The target is an MGMT family protein from Kribbella, with this sequence: MDREEYVEAVLVAVESIPAGRVATYGDIAEYVGQGGPRQVGAVMREYGGAVGWWRVIRASGIPADEVLDQQIQLLRGDGIRVTNGKVNLREVRWNPEEQL

The starting nanobody, numbered sequentially rather than by an antibody scheme: QVQLVESGGGSVQAGGSLRLSCAASGYFNRVYAMGWFRQAPGKEREGVAALRRILRSTYYADSVKGRFTVSLDNAKNTVYLQMNSLKPEDTALYYCAALTSPRRGLLEPENYDYWGQGTQVTVSA

This is the structural model for those sequences.
Amino acid sequence: MDREEYVEAVLVAVESIPAGRVATYGDIAEYVGQGGPRQVGAVMREYGGAVGWWRVIRASGIPADEVLDQQIQLLRGDGIRVTNGKVNLREVRWNPEEQL
Amino acid sequence: QVQLVESGGGSVQAGGSLRLSCAASGYFNRVYAMGWFRQAPGKEREGVAALRRILRSTYYADSVKGRFTVSLDNAKNTVYLQMNSLKPEDTALYYCAALTSPRRGLLEPENYDYWGQGTQVTVSA
């Protein structure tokens, strides 16, 4: 994919995450089929404000330090339990095949 | 599944303007790009303009660049084609189409998955 194709593909993938579910940066990379978590992170840093950026988290289940409070509030607004700064990925991880 | 309905076609004299609309419904969140295509009698369908849904990057055929503008209203899930300085050679049946996978060639009709029924534009000399 060229750069604009890749950026659009990442943003479409993130916009597809329903309220109440989350994906890791690696999950998005796998869904897109190109790049890795770092490349997804770069796209989200620049363009994530256009989509549901709070639904993408690190594999640890811990939000990034610089947006921790804001992300937690948005996740709770989606109905996701956040305990001690962590999301339980086993409970809420997005499975794209469930919607199909 | 995306459903597309075009409107706004009609007859105008050369130099005139028309604005086409394409109302989209269904799974619009799965759409990567929207395109406008046209087919004149006896000719193959050709790409006119396209727009990426989220990035809003726009693409135009050389024959319409500077005269046509594609835009998107997210609130209405509606894509527009503003056609200015119309010429008789712009006479065609105009189609709206949606691309639901990441592909190059946004002006290539064979890449598009969903199509409207078309709206006629007739430009008289």

The structures and binding effects described here, however plausible, were all computed rather than measured.

The first step changed the binder's Tyr32 to Arg, and the variant scored below the starting design, which remained the parent. In CDR1, the tyrosine had rested against Ala9 and Val12 on a target helix. With arginine there, the nanobody had no reliable placement on the target. A flexible, charged side chain was probably a poorer cover for that small hydrophobic patch, at least among these neighbors.

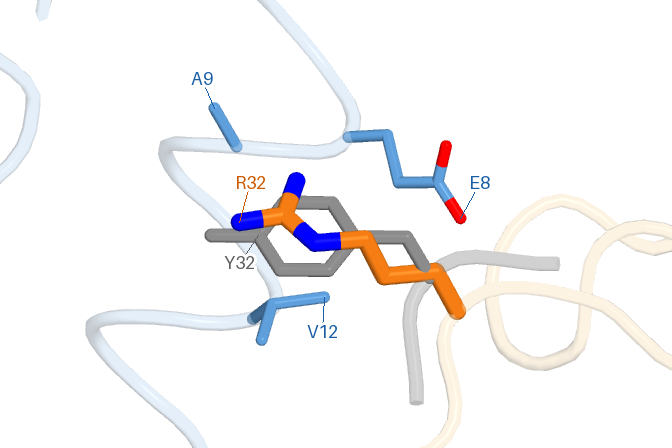
Tyr32 to Arg, with the old side chain in gray, the new one in orange, and target residues Glu8, Ala9 and Val12 in blue. These views use one predicted model apiece and draw its polar contacts as dashes; the text goes by what most predictions agree on, which may be fewer bonds.

Three CDR2 substitutions, Arg52 to Asn, Leu55 to Val and Tyr59 to Trp, were together predicted to destabilize the complex greatly. Arg52 had formed a salt bridge with target Glu4, and Tyr59 a hydrogen bond to the same residue, while Leu55 lay against target Glu4, Val7, Glu8 and Tyr47. No dependable binding mode emerged. Valine may have been too short to replace the leucine, but any of the three could have been responsible.

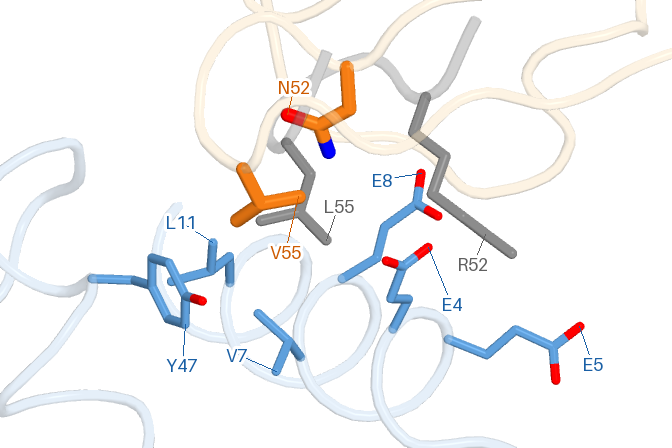
Leu55 to Val and Arg52 to Asn, near target Glu4, Val7, Glu8 and Tyr47.

Combining Arg52 to Asn with Arg53 to Lys and Leu55 to Asn put the design far behind in the prediction. In the parent, Arg53 held the target at two points, through a backbone hydrogen bond to Glu8 and a salt bridge with Glu15. Lysine kept the charge with less reach, and Asn55 put a polar amide where leucine had made hydrophobic contact. The variant's position was too uncertain to show which mattered.

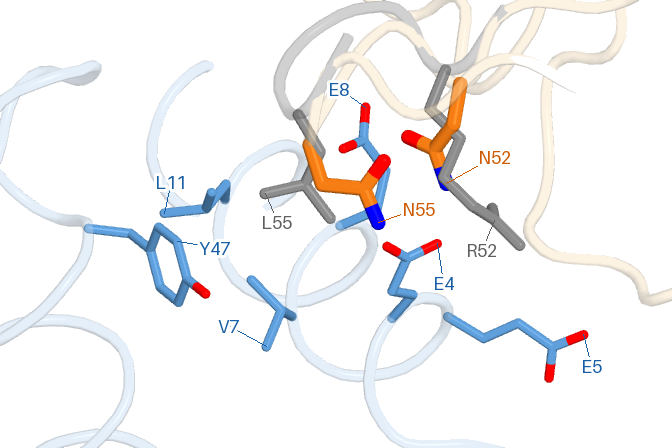
Leu55 to Asn and Arg52 to Asn, overlaid on the parent's pose beside target Glu4, Val7, Glu8 and Tyr47.

Next came Val31 to Ile, Arg52 to Lys and Ile54 to Leu, and the result was expected to be a much weaker binder. Val31 in CDR1 had only grazed target Val12, whereas Ile54 in CDR2 sat against target Glu8, Leu11 and Val12 and hydrogen-bonded to Glu8 through its backbone. Although all three substitutions were conservative, the complex lost its defined geometry, suggesting that shape mattered as well as chemical class.

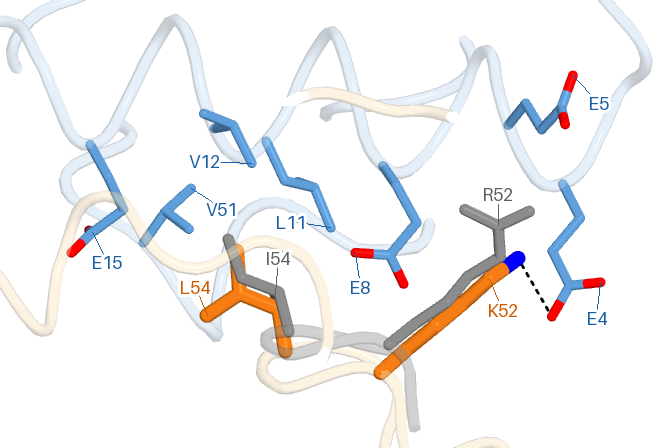
Ile54 to Leu and Arg52 to Lys, with target Glu4, Glu8, Leu11 and Val12.

Ile54 to Gln, on its own, scored far below the parent. This single change left the nanobody without a credible bound position. The likely reason is that target Leu11 and Val12 offer a hydrophobic surface that suits a compact, branched hydrocarbon and gives a glutamine amide little to bond with.

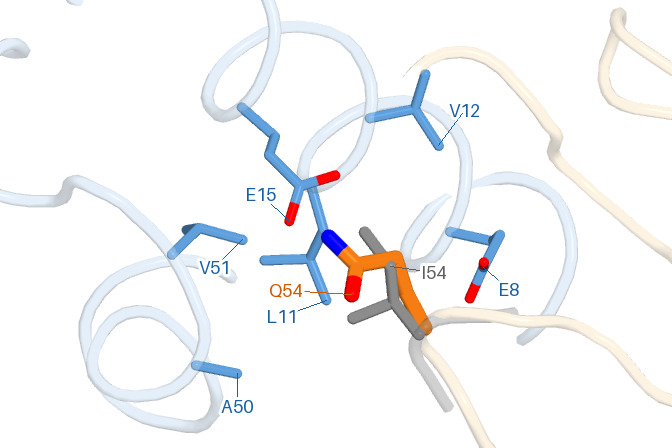
Ile54 to Gln, superimposed on the parent's pose near target Glu8, Leu11 and Val12.

Asn29 to Phe, Arg52 to His and Leu55 to Asn were jointly predicted to destabilize the complex severely. Asn29 in CDR1 had been at the edge of the interface, just brushing target Val12, Glu15 and Ser16. The other two substitutions removed the arginine that paired with target Glu4 and the leucine that covered target Val7 and Tyr47. The new contacts could not be established, so the phenylalanine's own effect stayed unknown.

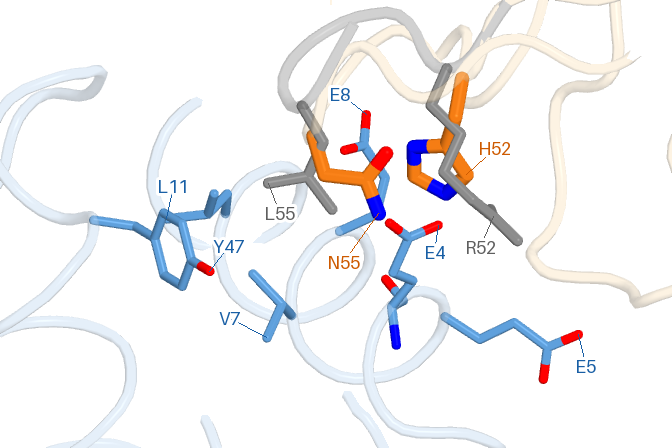
Leu55 to Asn and Arg52 to His, placed on the parent's pose with target Glu4, Val7, Glu8 and Tyr47.

With Arg53 to Thr, Arg56 to Gly and Pro102 to Leu, the design came out far behind in the prediction. Arg56 in CDR2 had made no consistent contact, and Pro102 in CDR3 had only skimmed target Met1 and Ala9. Losing the salt bridge from Arg53 to target Glu15 was one plausible cause, and a loop loosened by glycine was another. The model gave no trustworthy arrangement to separate them.

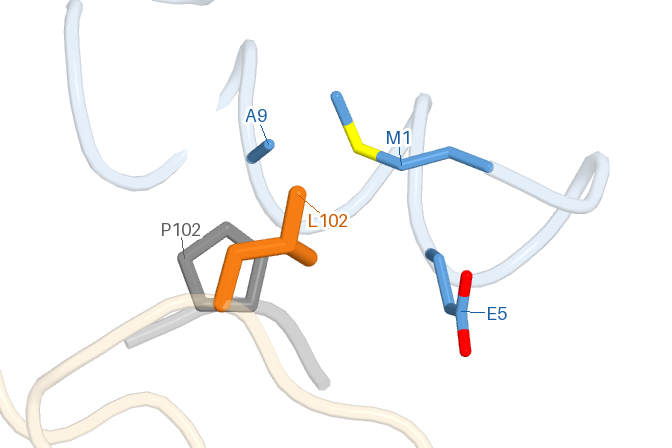
Pro102 to Leu, overlaid on the parent's pose beside target Met1, Glu5 and Ala9.

A step spanning all three CDRs, Tyr32 to Phe, Ile54 to Thr and Pro102 to Arg, scored far below the parent. Phenylalanine kept the ring that had covered target Ala9 and Val12, while arginine introduced a charge where proline had approached target Met1 and Ala9. Threonine retained isoleucine's branching but offered less hydrocarbon to target Leu11 and Val12. Given the glutamine result, position 54 was a reasonable suspect, though no well-defined complex was available to check.

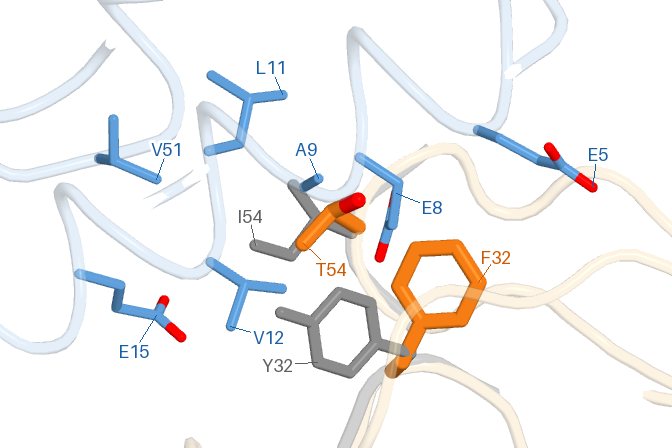
Ile54 to Thr and Tyr32 to Phe, laid over the parent's pose near target Glu8, Ala9, Leu11 and Val12.

Pro102 to Leu alone scored far above the parent and was carried forward. The leucine made real contact with target Met1 and Ala9, presumably because its longer side chain reached nonpolar surface that proline could not. CDR1 also gained contacts: Asn29 settled against target Ser16 with a backbone hydrogen bond, and Arg30 lay against target Tyr31. The earlier loss with this same leucine therefore pointed to Arg53 to Thr, Arg56 to Gly or both, which had apparently masked a useful substitution.

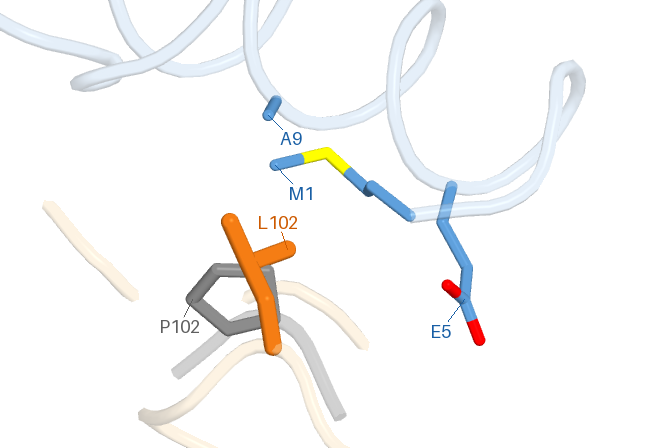
Pro102 to Leu, beside target Met1, Glu5 and Ala9.

On the new parent, Tyr32 to Leu and Leu102 to Phe gave what was expected to be a much weaker binder. Both original residues had touched target Ala9, with Tyr32 also covering target Glu8 and Val12, and Leu102 reaching target Met1. The variant could not be placed with any certainty. Moving the aromatic ring from one position to the other may have left a gap at 32 or caused crowding at 102.

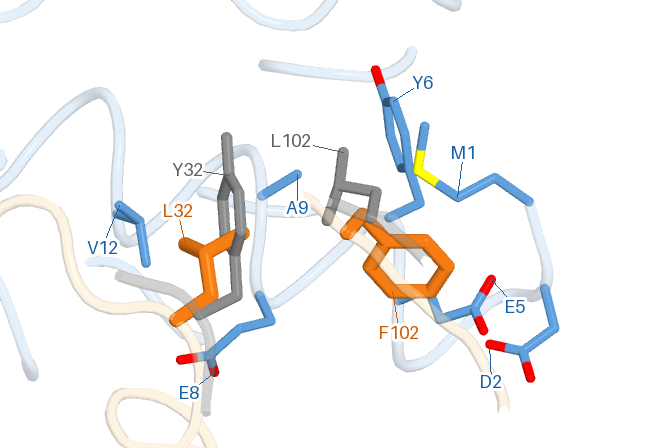
Leu102 to Phe and Tyr32 to Leu, superimposed on the parent's pose with target Met1, Glu8, Ala9 and Val12.

Tyr59 to His scored about level with the parent, which was kept. Histidine preserved the hydrogen bond to target Glu4, so either polar ring seemed able to do that job. Elsewhere, the binder's Arg103 picked up contact with target Met1, while its Asn29 no longer pressed against target Ser16.

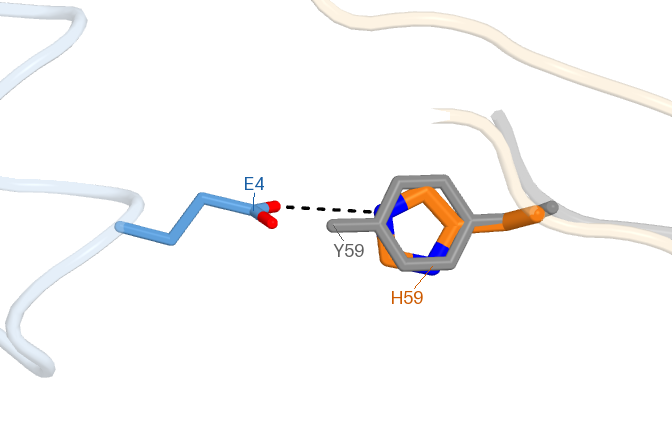
Tyr59 to His, next to target Glu4.

Arg30 to Leu, Arg52 to Ala and Ile54 to Leu left the design far behind in the prediction. Arg30 had leaned on target Tyr31, and Arg52 had lain across target Glu4, Glu5 and Glu8, a span that alanine is too small to cover. Leucine at 54 again moved the branch point of the side chain facing target Leu11 and Val12. Without a reliable structure, the loss could not be divided among the three.

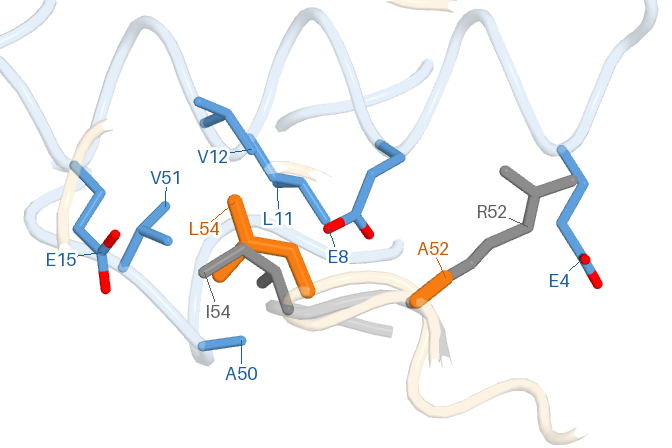
Ile54 to Leu and Arg52 to Ala, overlaid on the parent's pose near target Glu4, Glu8, Leu11 and Val12.

Tyr59 to His, this time paired with Arg104 to Pro, was predicted to stabilize the complex, and both substitutions passed into the parent. His59 kept the hydrogen bond to target Glu4, and Pro104 in CDR3 only grazed target Glu5, as the arginine had. The binder's Arg103 gained a backbone hydrogen bond to target Glu5 and Ile54 reached target Val51, while Asn29 and Leu102 eased away from target Ser16 and Met1, respectively. Since histidine alone had made little difference, the proline probably supplied the gain, by itself or in combination. It may have stiffened CDR3 in a shape that presented the neighboring backbone to the target.

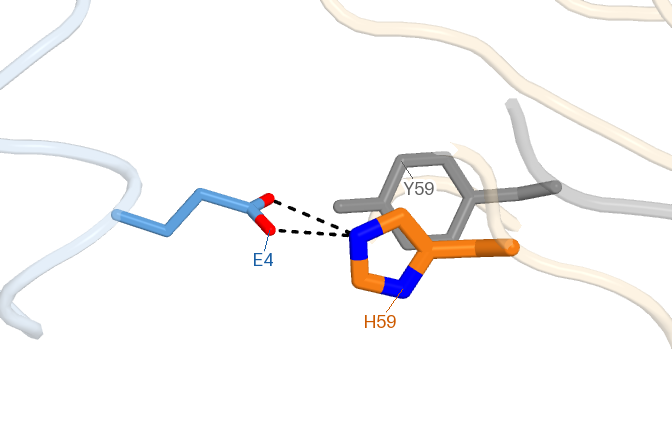
Tyr59 to His, shown with target Glu4.

After Arg53 to Pro and Leu102 to Asn, the design scored far below the parent. Pro53 kept only a glancing contact with target Glu8, losing both the backbone hydrogen bond to it and the salt bridge with target Glu15. That fits proline's chemistry, since it has neither a backbone NH nor a charge. Asn102 only brushed target Met1, Glu5, Ala9 and Val32, where leucine had sat firmly on Ala9, and the bond from the binder's Arg103 to target Glu5 also disappeared. Both substitutions may have contributed.

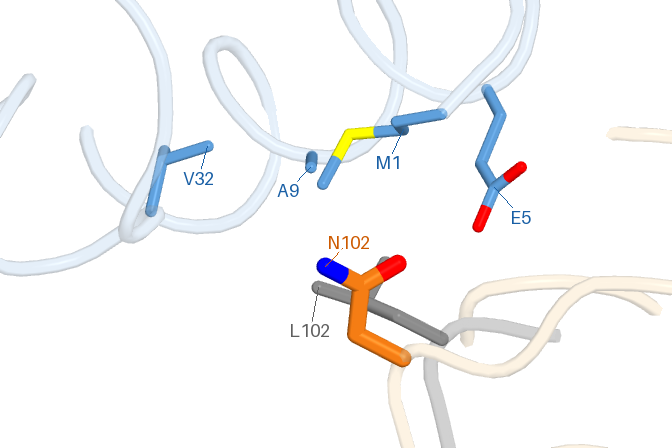
Leu102 to Asn, among target Met1, Glu5, Ala9 and Val32.

The variant carrying Val31 to Pro, Arg52 to Glu and Ile54 to Ser was expected to be a far weaker binder. It found no convincing position on the target, so only the old contacts offered clues. Glutamate at 52 would face target Glu4, Glu5 and Glu8 and probably be repelled. Serine at 54 would leave target Leu11, Val12 and Val51 largely uncovered, and proline at the peripheral position 31 might have distorted CDR1.

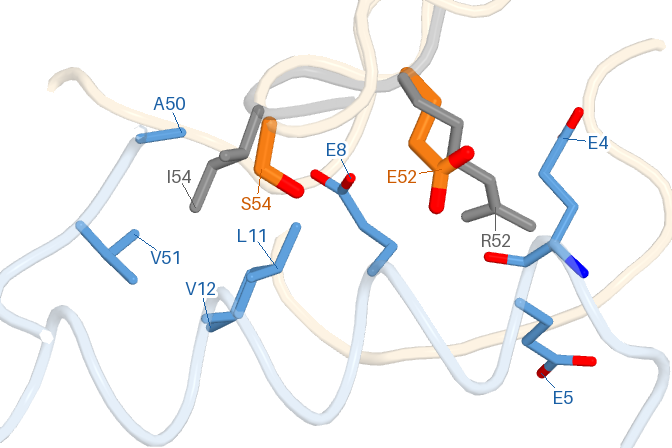
Ile54 to Ser and Arg52 to Glu, placed on the parent's pose beside target Glu4, Glu5, Glu8, Leu11 and Val12.

Tyr32 to Arg, Arg52 to Leu and Ser57 to Val together came out ahead in the prediction, and all three were kept. Arg32 formed a salt bridge with target Glu5 while still covering target Ala9 and Val12. Leu52 gave up the salt bridge with target Glu4 but lay against Glu4 and Glu8, and Val57 replaced serine's hydrogen bond to Glu4 with packing. The binder's Arg30 gained a hydrogen bond to the backbone of target Pro96, Leu102 met target Val32, and Pro104 met target Met1. In exchange, Ile54 lost target Val51, and both Leu55 and His59 lost target Glu4.

Arginine at 32 had scored below tyrosine in the starting design, so its value seemed to depend on its surroundings. Perhaps removing Arg52 made room for another positive charge near target Glu5. No variant isolated that effect, and the parent had also changed in the meantime.

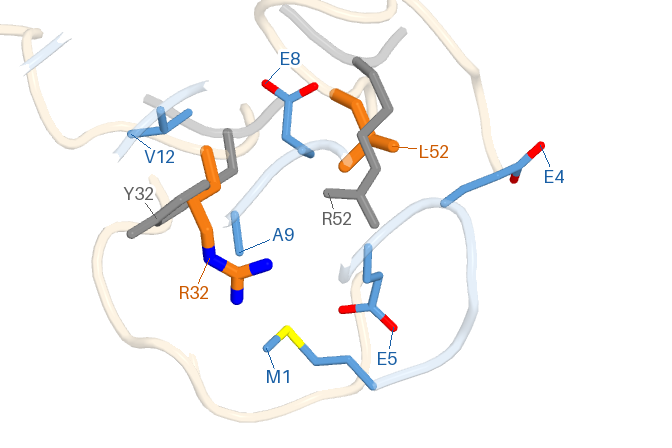
Tyr32 to Arg and Arg52 to Leu, with target Glu4, Glu5, Glu8, Ala9 and Val12.

This was the best design overall, expected to be a much stronger binder than the starting nanobody. It carried Tyr32 to Arg, Arg52 to Leu, Ser57 to Val, Tyr59 to His, Pro102 to Leu and Arg104 to Pro.

Its sequence: QVQLVESGGGSVQAGGSLRLSCAASGYFNRVRAMGWFRQAPGKEREGVAALLRILRVTHYADSVKGRFTVSLDNAKNTVYLQMNSLKPEDTALYYCAALTSLRPGLLEPENYDYWGQGTQVTVSA

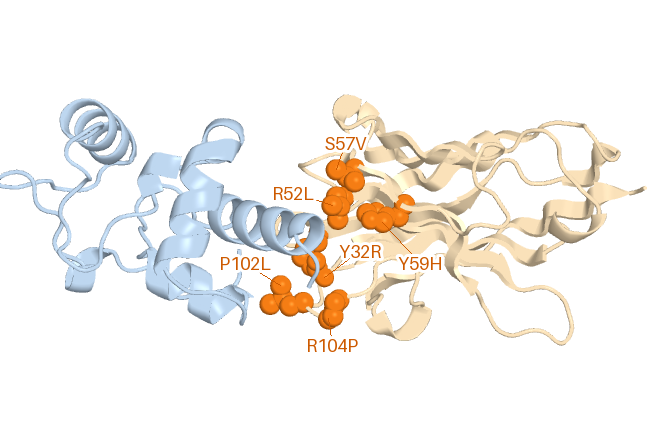
The whole final complex, with the target in pale blue, the binder in pale orange, and the side chains that differ from the start as orange spheres.

For this target, the predictions favor a binder that grips the helix from Glu4 to Glu15 with CDR2 positions 53 to 55, all three hydrogen-bonding to target Glu8 through their backbone. They favor arginine at 53 to pair with target Glu15, isoleucine at 54 to cover target Leu11 and Val12, and leucine at 55 against target Val7 and Tyr47. Every variant that altered this stretch scored far below its parent, though only position 54 was tested alone.

Around that core, they favor leucine at binder position 102 for the nonpolar surface near target Met1, Ala9 and Val32, and probably proline at 104. Binder position 32 should cover target Ala9 and Val12, with either tyrosine or, alongside Leu52 and Val57, an arginine that also pairs with target Glu5. Position 59 tolerated tyrosine or histidine. The predictions argue against a polar side chain at 54 and, less directly, against proline at 53, smaller or polar residues at 55, polar residues at 102, and a negative charge at 52 facing the target's glutamates.